# Reshaping a nanobody against an FMN-dependent NADH:quinone oxidoreductase

A glutamate sits on a helix of the FMN-dependent NADH:quinone oxidoreductase from Sphingomonadales, offering a negative charge beside a patch of small and hydrophobic side chains. That surface was the site for a 125-residue nanobody. All structures and outcomes described here were predicted by a model, and none came from an experiment.

Target sequence: MSERLLHVIGSPRGERSRSVKVAERLIEGLVAASPGASVETLNVCSAQLPALTGPVIEGRYALIEGREVADEVRAAWAQIGEAVAHFLSFDTIVFSVPMWNFGIPWQLKQYIDTITQPGMAFRVSETGVEGLGAGKRAILVASGALDIRAGTPGGELDHQVRFMQAWLGFIGITDVHVVHLRPTYGPPEAVEAAMAEAYASAEALVSDLSRASRV

Starting nanobody: QVQLVESGGGSVQAGGSLRLSCAASGSTRFIFRYGWFRQAPGKEREGVAALRAVLGIKYYADSVKGRFTVSLDNAKNTVYLQMNSLKPEDTALYYCAADTPRFGGGNAFEGFDYWGQGTQVTVSA

Modelled complex:
């Protein structure tokens, strides 16, 4: 049984990003603990995602009903479907998420909006909404320039991890883990300590997850 | 309808570099993946590199990892294969391929619908 991992990079800085470096250390550990595991990397800032324009959105109903739509609209929905199927093909998703204006970068939000589609990432029925990501694991490597924590002044401003957890839960992914990297701005010793703590947390998480798999 | 035209092939000495180009025309809005394949005399055609057009994810055969790079210029509908550190074993007819949307998965080198005519790459010892 070969685990398939997806590394979703939500940073335009790519491999130079501190959250990406921490995520890579974590993924290296997960792969070492799982023979035959594979890793794909998606940088959402480099993707050419279709714009969710008014015509594209309105065209969803036309397509469901078998009516004709413009080629551009049909191509956009085929591209959306391919992106959703790709995401759902992985067992573990590791997100590198910097905090932008207390939330997530807009490019990551665009990817999330693209793949979070009814009948694809979740299902609506008489009993409610069912996420189609059940059985998957998500790991968030969440970085921030400021050290914002629950229970501290400013802790209520965290719309980064809170949003990601809410979204993942909505699509049925409840096995969610967080590695914090904060602060990434300020005195050099504070930033170095944050990196060291994040690496230690990532290593501890790998150990915990590997031990659970052996049960 | 998609048409693919390769260019950039030629002869080089071992250790040299070449860049192949593949210009796509026609219904290019519907291309999901581009692929580069090669066929050496007496051998079966094999996948070399592939790229998802929307997501930008790249795939490589083990034999070319670290030496070859695939890229896409969306504005020109042109995919490239940069081949560095070429070896005599890389001598082959190189084909560009493209795939259109379909439901269901497949490996990175299966299910391509459209093919170019090929461009020859010859690497001398």
């Amino acid at each position: 049984m070969s685990e398939r991992l997806l590394h979703v990079i939500g940073s335009p800085r790519g491999e130079r990003s501190r959250s990406v470096k921490v995520a890579e250390r974590l993924i290296e550990g997960l792969v070492a603990a799982s023979p035959g595991a594979s890793v794909e990397t998606l940088n959402v800032c480099s993707a050419q995602l279709p714009a969710l324009t008014g015509p594209v959105i309105e065209g969803r109903y036309a397509l469901i009903e078998g009516r004709e739509v413009a080629d551009e609209v049909r191509a956009a929905w085929a591209q959306i479907g391919e992106a959703v199927a790709h995401f759902l093909s992985f067992d573990t998703i590791v997100f590198s998420v910097p905090m932008w204006n207390f939330g997530i970068p807009w490019q990551l939000k665009q990817y999330i909006d693209t793949i979070t589609q009814p009948g694809m990432a979740f299902r609506v029925s008489e009993t409610g909404v069912e996420g189609l990501g059940a059985g998957k694991r998500a790991i968030l490597v969440a970085s921030g320039a400021l050290d914002i924590r629950a229970g501290t002044p400013g802790g209520e401003l965290d719309h980064q991890v809170r949003f990601m957890q809410a979204w993942l839960g909505f699509i049925g992914i409840t096995d969610v883990h967080v590695v914090h990297l904060r602060p990434t701005y300020g005195p050099p010793e504070a930033v170095e300590a944050a990196m060291a703590e994040a690496y230690a947390s990532a290593e501890a998480l790998v150990s915990d997850l590997s031990r659970a798999s052996r049960v | 309808q998609v048409q693919l035209v390769e260019s950039g092939g030629g002869s080089v000495q071992a250790g040299g570099s070449l860049r192949l180009s593949c210009a796509a025309s026609g219904s290019t809005r519907f291309i999901f993946r581009y692929g580069w394949f090669r066929q050496a005399p007496g051998k079966e055609r094999e996948g070399v590199a592939a790229l998802r057009a929307v997501l930008g994810i790249k795939y490589y055969a083990d034999s070319v990892k670290g030496r070859f790079t695939v890229s896409l210029d969306n504005a020109k509908n042109t995919v490239y294969l940069q081949m560095n550190s070429l070896k005599p074993e890389d001598t082959a007819l190189y084909y560009c391929a493209a795939d259109t949307p379909r439901f269901g998965g497949g490996n990175a080198f299966e299910g391509f619908d459209y093919w170019g005519q090929g461009t020859q790459v010859t690497v001398s010892a």

Positions are numbered sequentially along each chain, not by an antibody scheme. The glutamate was target E82, which formed a salt bridge with binder R52 in CDR2. Each mutant was built on the best design so far, the incumbent, and compared with it.

## The helical face and the neighbouring loop

The nanobody's CDR1 mutation R29I was predicted to be harmless, with about the same binding as the start. The arginine had rested against target E72 and made a backbone hydrogen bond to Q79. Isoleucine kept both and also touched D71 and A75. Despite the acidic surroundings, a positive charge seemed unnecessary here. The starting design remained the incumbent.

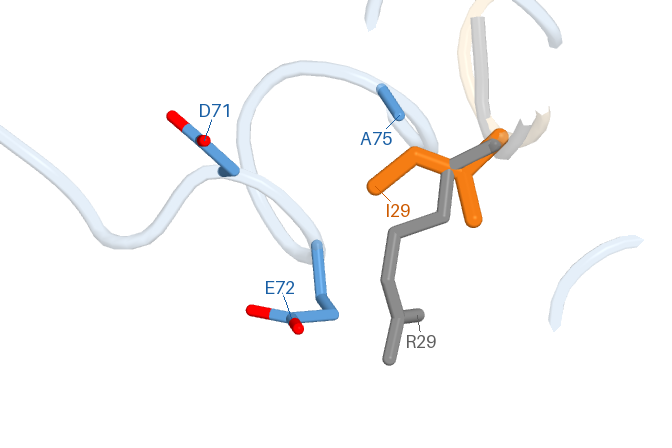
R29I beside target D71, E72 and A75, with the old side chain in gray, the new one in orange and target residues in blue. Dashes in these pictures mark polar contacts in a single prediction; some don't hold up in repeat predictions, and the text doesn't count them.

The next mutant combined F30K and F32L in CDR1 with L55F and Y59T in CDR2, and computed binding went down sharply. In the incumbent, F30 lay against target D71, R74 and A75, and F32 against A78 and E82. L55 nestled among L42, A83 and H86, while Y59 hydrogen-bonded to E40. The mutant could not be placed reliably on the target. Removing three aromatic rings while enlarging L55 may have disturbed too much of the fit, but no single mutation could be blamed. All four were discarded.

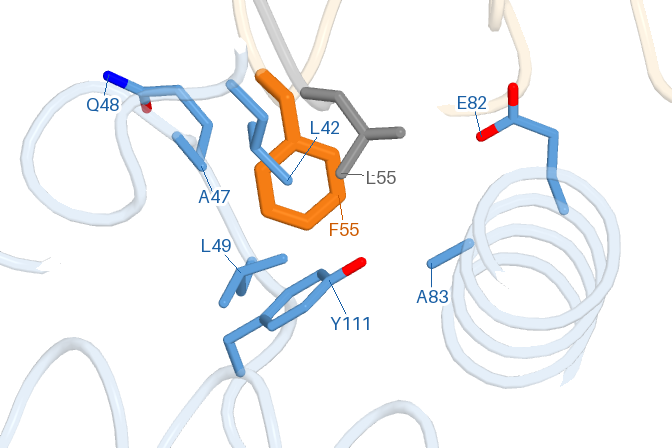
L55F overlaid on the incumbent's pose, among target residues including L42, L49, A83 and Y111.

With R29L in CDR1 and R102P in CDR3, the nanobody was predicted to bind better. L29 lay against target D71 and E72, without the backbone bond to Q79. R102 had made no lasting contact, whereas proline settled against E82. Proline restricts the backbone and may have helped hold CDR3 near the helix, although its effect was not separated from the leucine's. Both mutations entered the incumbent.

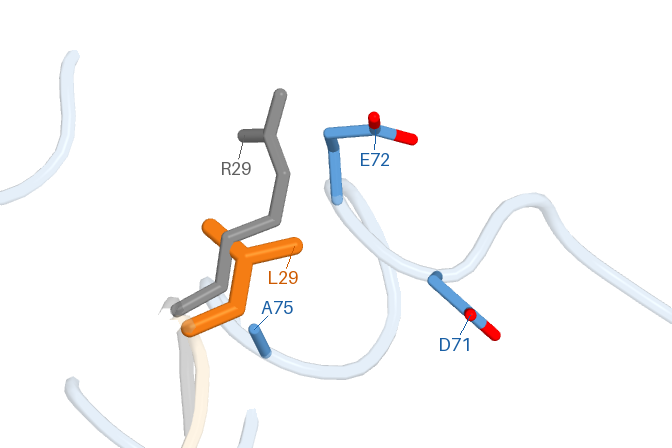
R29L next to target D71, E72 and A75.

G56N, in CDR2, was predicted to be helpful. Glycine had only grazed target S46, in a loop beside the helix, while asparagine hydrogen-bonded to that residue's backbone. A short amide suits an exposed peptide group because it can supply a hydrogen bond without bringing a charge to the interface. This bond was the likely source of the gain, and N56 was kept.

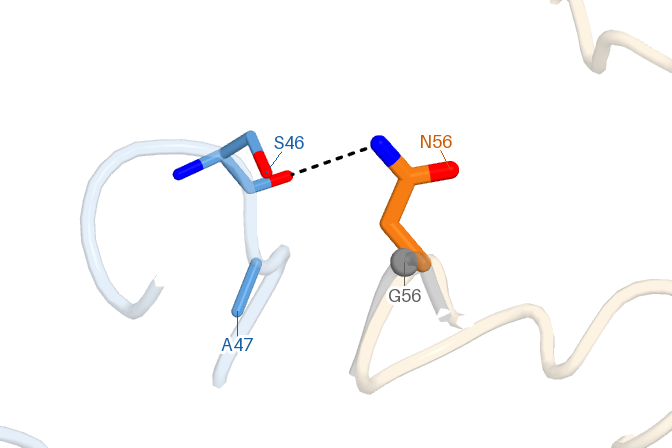
G56N alongside target S46 and A47.

Computed binding went up with F32L, now tested alone in CDR1. Phenylalanine had covered target A78, Q79 and E82 in the incumbent, and leucine retained Q79 and E82. The smaller hydrophobic side chain may have sat more comfortably against the helix, but the contacts alone did not explain the gain. L32 was carried forward, showing that a mutation from an unfavourable combination can be useful by itself.

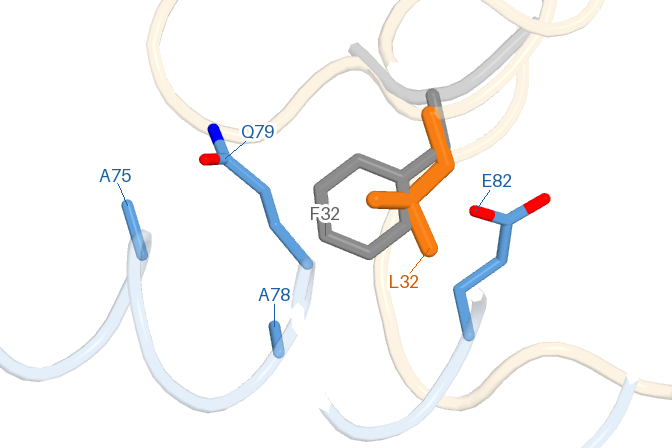
F32L facing target A75, A78, Q79 and E82.

## The strand carrying E40 and L42

The CDR2 pair I57K and Y59D was predicted to bind far worse. I57 had been tucked against target L42 and H86, and Y59 had both leaned on E40 and hydrogen-bonded to it. No dependable binding arrangement emerged for the mutant. Lysine plausibly put a charge on a hydrophobic contact, while aspartate could have been repelled by E40. Neither was adopted.

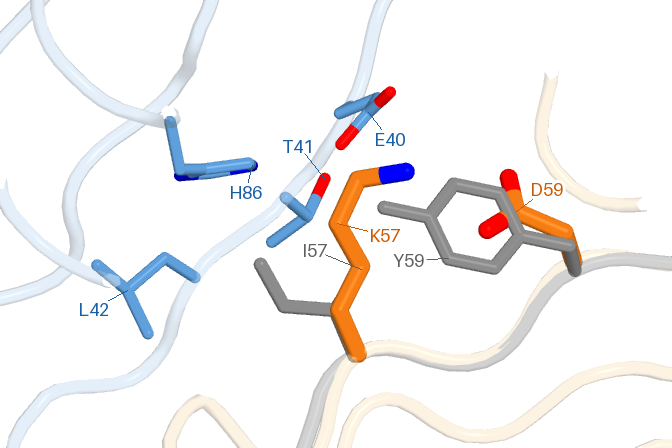
I57K and Y59D overlaid on the incumbent's pose, near target E40, T41, L42 and H86.

Combining L32N in CDR1 with I57R in CDR2 was predicted to be very harmful. L32 had rested on target Q79 and E82, and I57 on L42 and H86, and the mutant's position on the target was uncertain. Both mutations replaced hydrophobic side chains with ones that are costly to remove from water. That could explain the loss, though their shares were unknown. The incumbent stood.

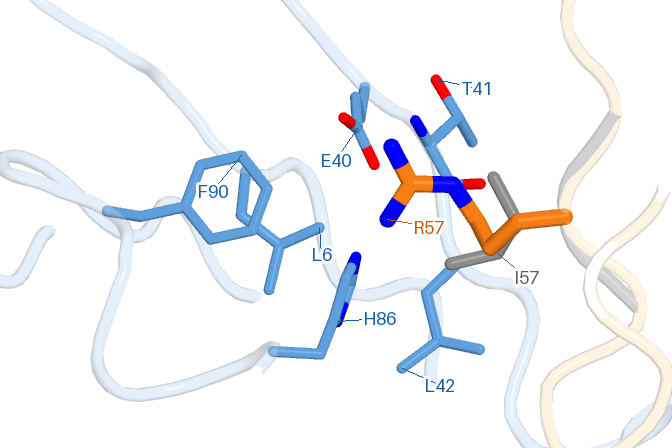
I57R overlaid on the incumbent's pose, near target residues including E40, L42, H86 and F90.

Y59R alone, in CDR2, made computed binding go down. Arginine might seem a natural partner for target E40, but it formed no persistent contact, and the tyrosine's hydrogen bond and packing disappeared. Binder I57 picked up a contact with E40, evidently without making up the difference. A rigid ring probably presented its hydroxyl more reliably than a flexible arginine presented its charge. Y59 stayed.

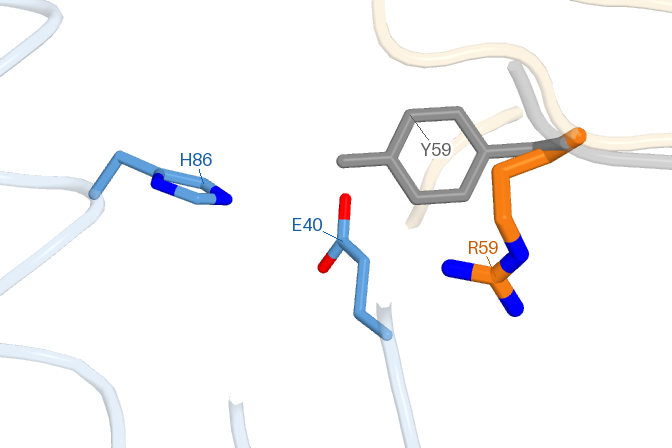
Y59R with target E40 and H86.

## CDR3 along the E82 helix

The P101I mutant was predicted to bind better. Proline had sat against target A78, whereas isoleucine only brushed E82. The notable changes came further along CDR3, where binder F103 gained a backbone hydrogen bond to E82 and G104 gained one to S89. Removing the proline's constraint probably let the loop lie differently along the helix, so the benefit appeared to come through the neighbours. I101 joined the incumbent.

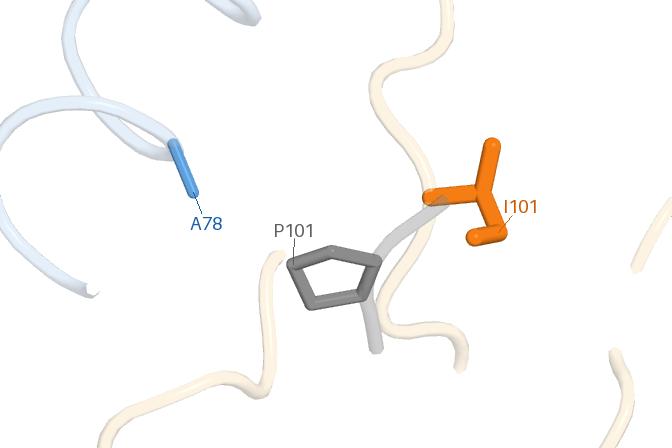
P101I near target A78.

For the CDR3 mutations P102I and F103H together, the prediction was worse binding. P102 had contacted target G81 and E82, and isoleucine kept only E82. H103 lost the backbone bond to E82, and the bond from binder G104 to S89 vanished too. The loop had apparently shifted, perhaps for want of the proline's rigidity or the phenylalanine's hydrophobic bulk. The pair was dropped.

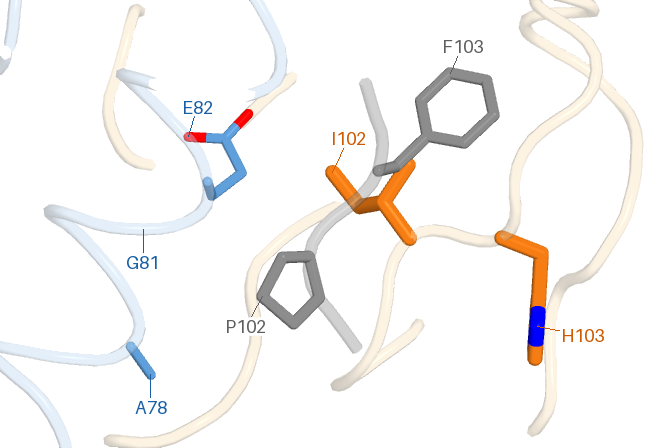
P102I and F103H beside target A78, G81 and E82.

F103Y, in the same loop, left computed binding about unchanged. Tyrosine made only glancing contact with target E82 and A85, and the backbone bond to E82 was no longer evident. The added hydroxyl found no steady partner, and the contacts did not show why losing the bond cost nothing. The incumbent kept F103.

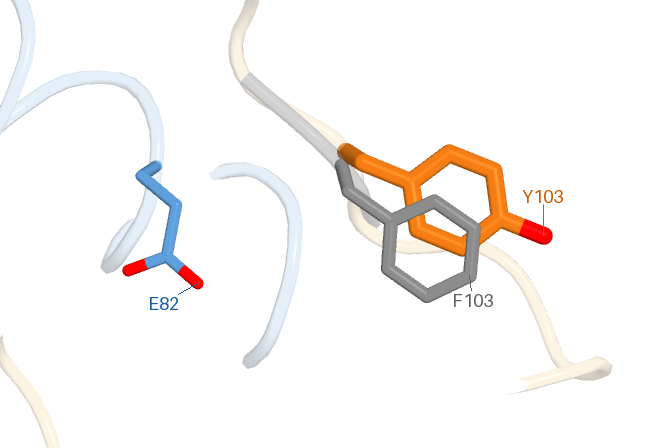
F103Y next to target E82.

## Across the CDR loops

A mutant carrying F30Y in CDR1, R52S and A53T in CDR2, and G104N in CDR3 was predicted to bind much worse. Y30 held on to target R74 and A75 and hydrogen-bonded to D71, and binder L32 gained contact with A78. T53, like the alanine before it, scarcely reached Q48. However, S52 lost both the salt bridge to E82 and the contact with H86, and N104 lost the backbone bond to S89. Those losses probably outweighed the gains, though neither was tested alone. Nothing was retained.

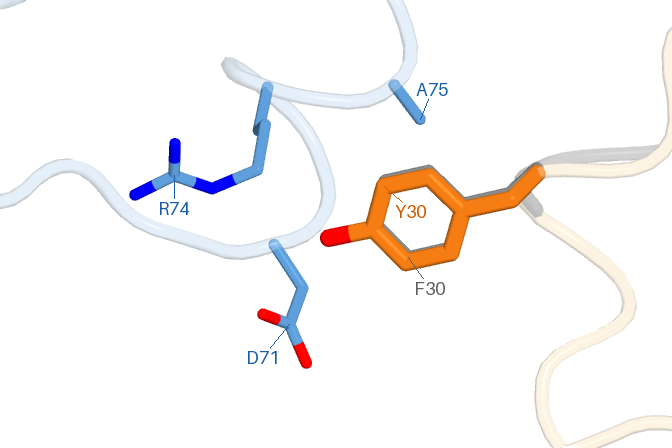
F30Y against target D71, R74 and A75.

Computed binding went down steeply with L29R and F30R in CDR1, L55Y in CDR2 and G104Y in CDR3. The incumbent had used L29 and F30 to cover the helix around target D71, L55 to contact L42, A83 and H86, and G104 to bond to S89. The mutant had no convincing placement. Arginine at position 29 had been tolerated at the start, so losing the F30 ring or crowding positions 55 and 104 seemed likelier causes. The incumbent was unchanged.

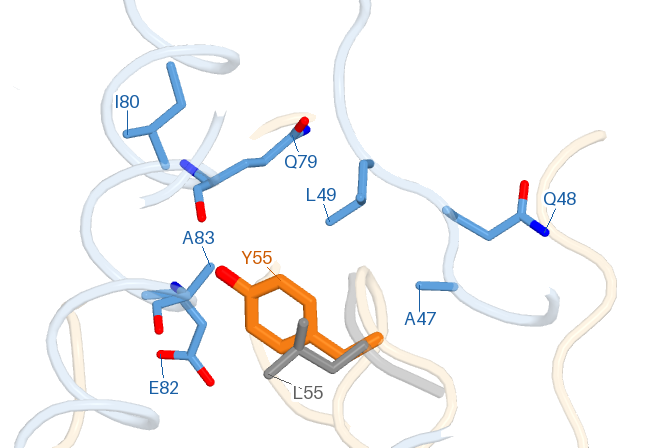
L55Y overlaid on the incumbent's pose, among target residues including L49, Q79, I80 and A83.

Together, L55I and N56E in CDR2 were predicted to be severely harmful. L55 had fitted among target L42, A83 and H86, with N56 bonded to the S46 backbone, and the model could not settle on a pose for the mutant. Isoleucine branches closer to the backbone than leucine and may have fitted poorly. Glutamate is longer than asparagine and, when charged, cannot donate a side-chain hydrogen bond. Either could have mattered, and both were set aside.

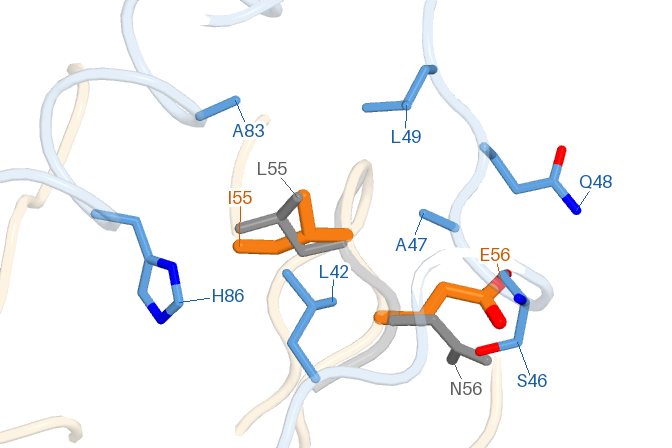
L55I and N56E near target residues including L42, S46, A83 and H86.

The combination of L29I in CDR1, A53I in CDR2, and D99A and F103Y in CDR3 was predicted to bind better. I29 kept target D71 and exchanged E72 for A75. I53 still only skimmed Q48, position 99 remained without a stable contact, and Y103 preserved the backbone bond to E82. Elsewhere in the binder, L32 reached A78, and R33 moved against E82 to form a salt bridge. Removing the negative charge of D99 may have freed R33 to do so, but no mutant isolated that effect. All four were kept.

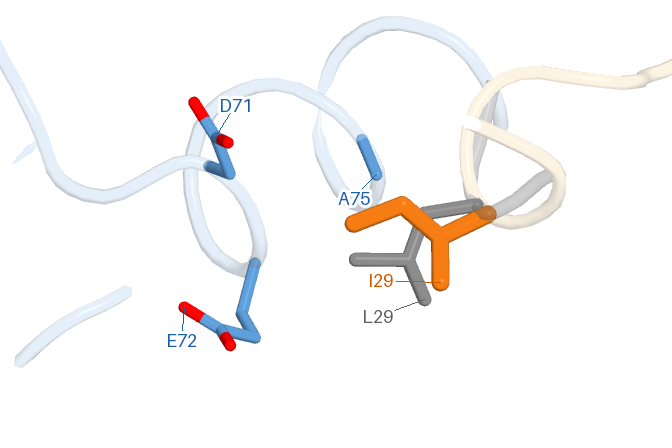
L29I beside target D71, E72 and A75.

## The interface as a whole

That mutant was the best design overall, with a confidently modelled interface, and was predicted to bind far better than the start. Its accumulated mutations were R29I, F32L, A53I, G56N, D99A, P101I, R102P and F103Y.

Final nanobody: QVQLVESGGGSVQAGGSLRLSCAASGSTIFILRYGWFRQAPGKEREGVAALRIVLNIKYYADSVKGRFTVSLDNAKNTVYLQMNSLKPEDTALYYCAAATIPYGGGNAFEGFDYWGQGTQVTVSA

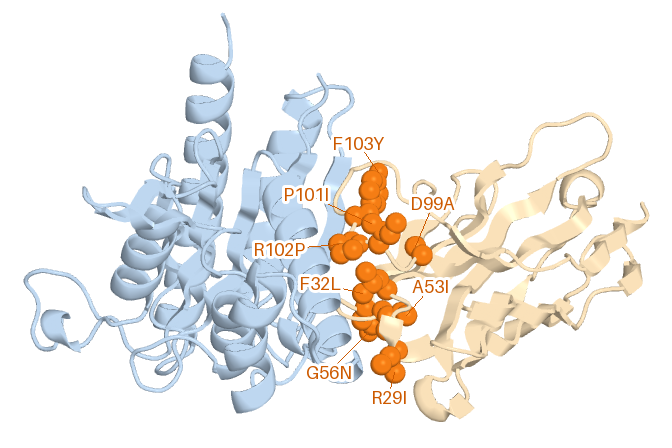
The final complex, with the target in pale blue, the nanobody in pale orange and side chains that differ from the start as orange spheres.

The predictions favoured surrounding target E82 with binder arginines at 33 and 52 and a backbone hydrogen bond from position 103. They favoured hydrophobic cover along the helices, with isoleucine or leucine at 29, phenylalanine at 30 and leucine at 32. In CDR2, the preferred designs kept L55 and I57 against target L42 and H86, a short amide at 56 for the S46 backbone, and tyrosine at 59 for E40. Binder V54, never mutated, joined its backbone to that of Q48. In CDR3, the preference was for isoleucine at 101, proline at 102, phenylalanine or tyrosine at 103, and glycine at 104 to reach S89.

The predictions argued against trading Y59 for a charged residue, even a complementary one. Less certainly, because the mutations came in groups, they disfavoured charges at 30, 56 or 57, a polar residue at 32, reshaping L55, shortening R52 and enlarging G104.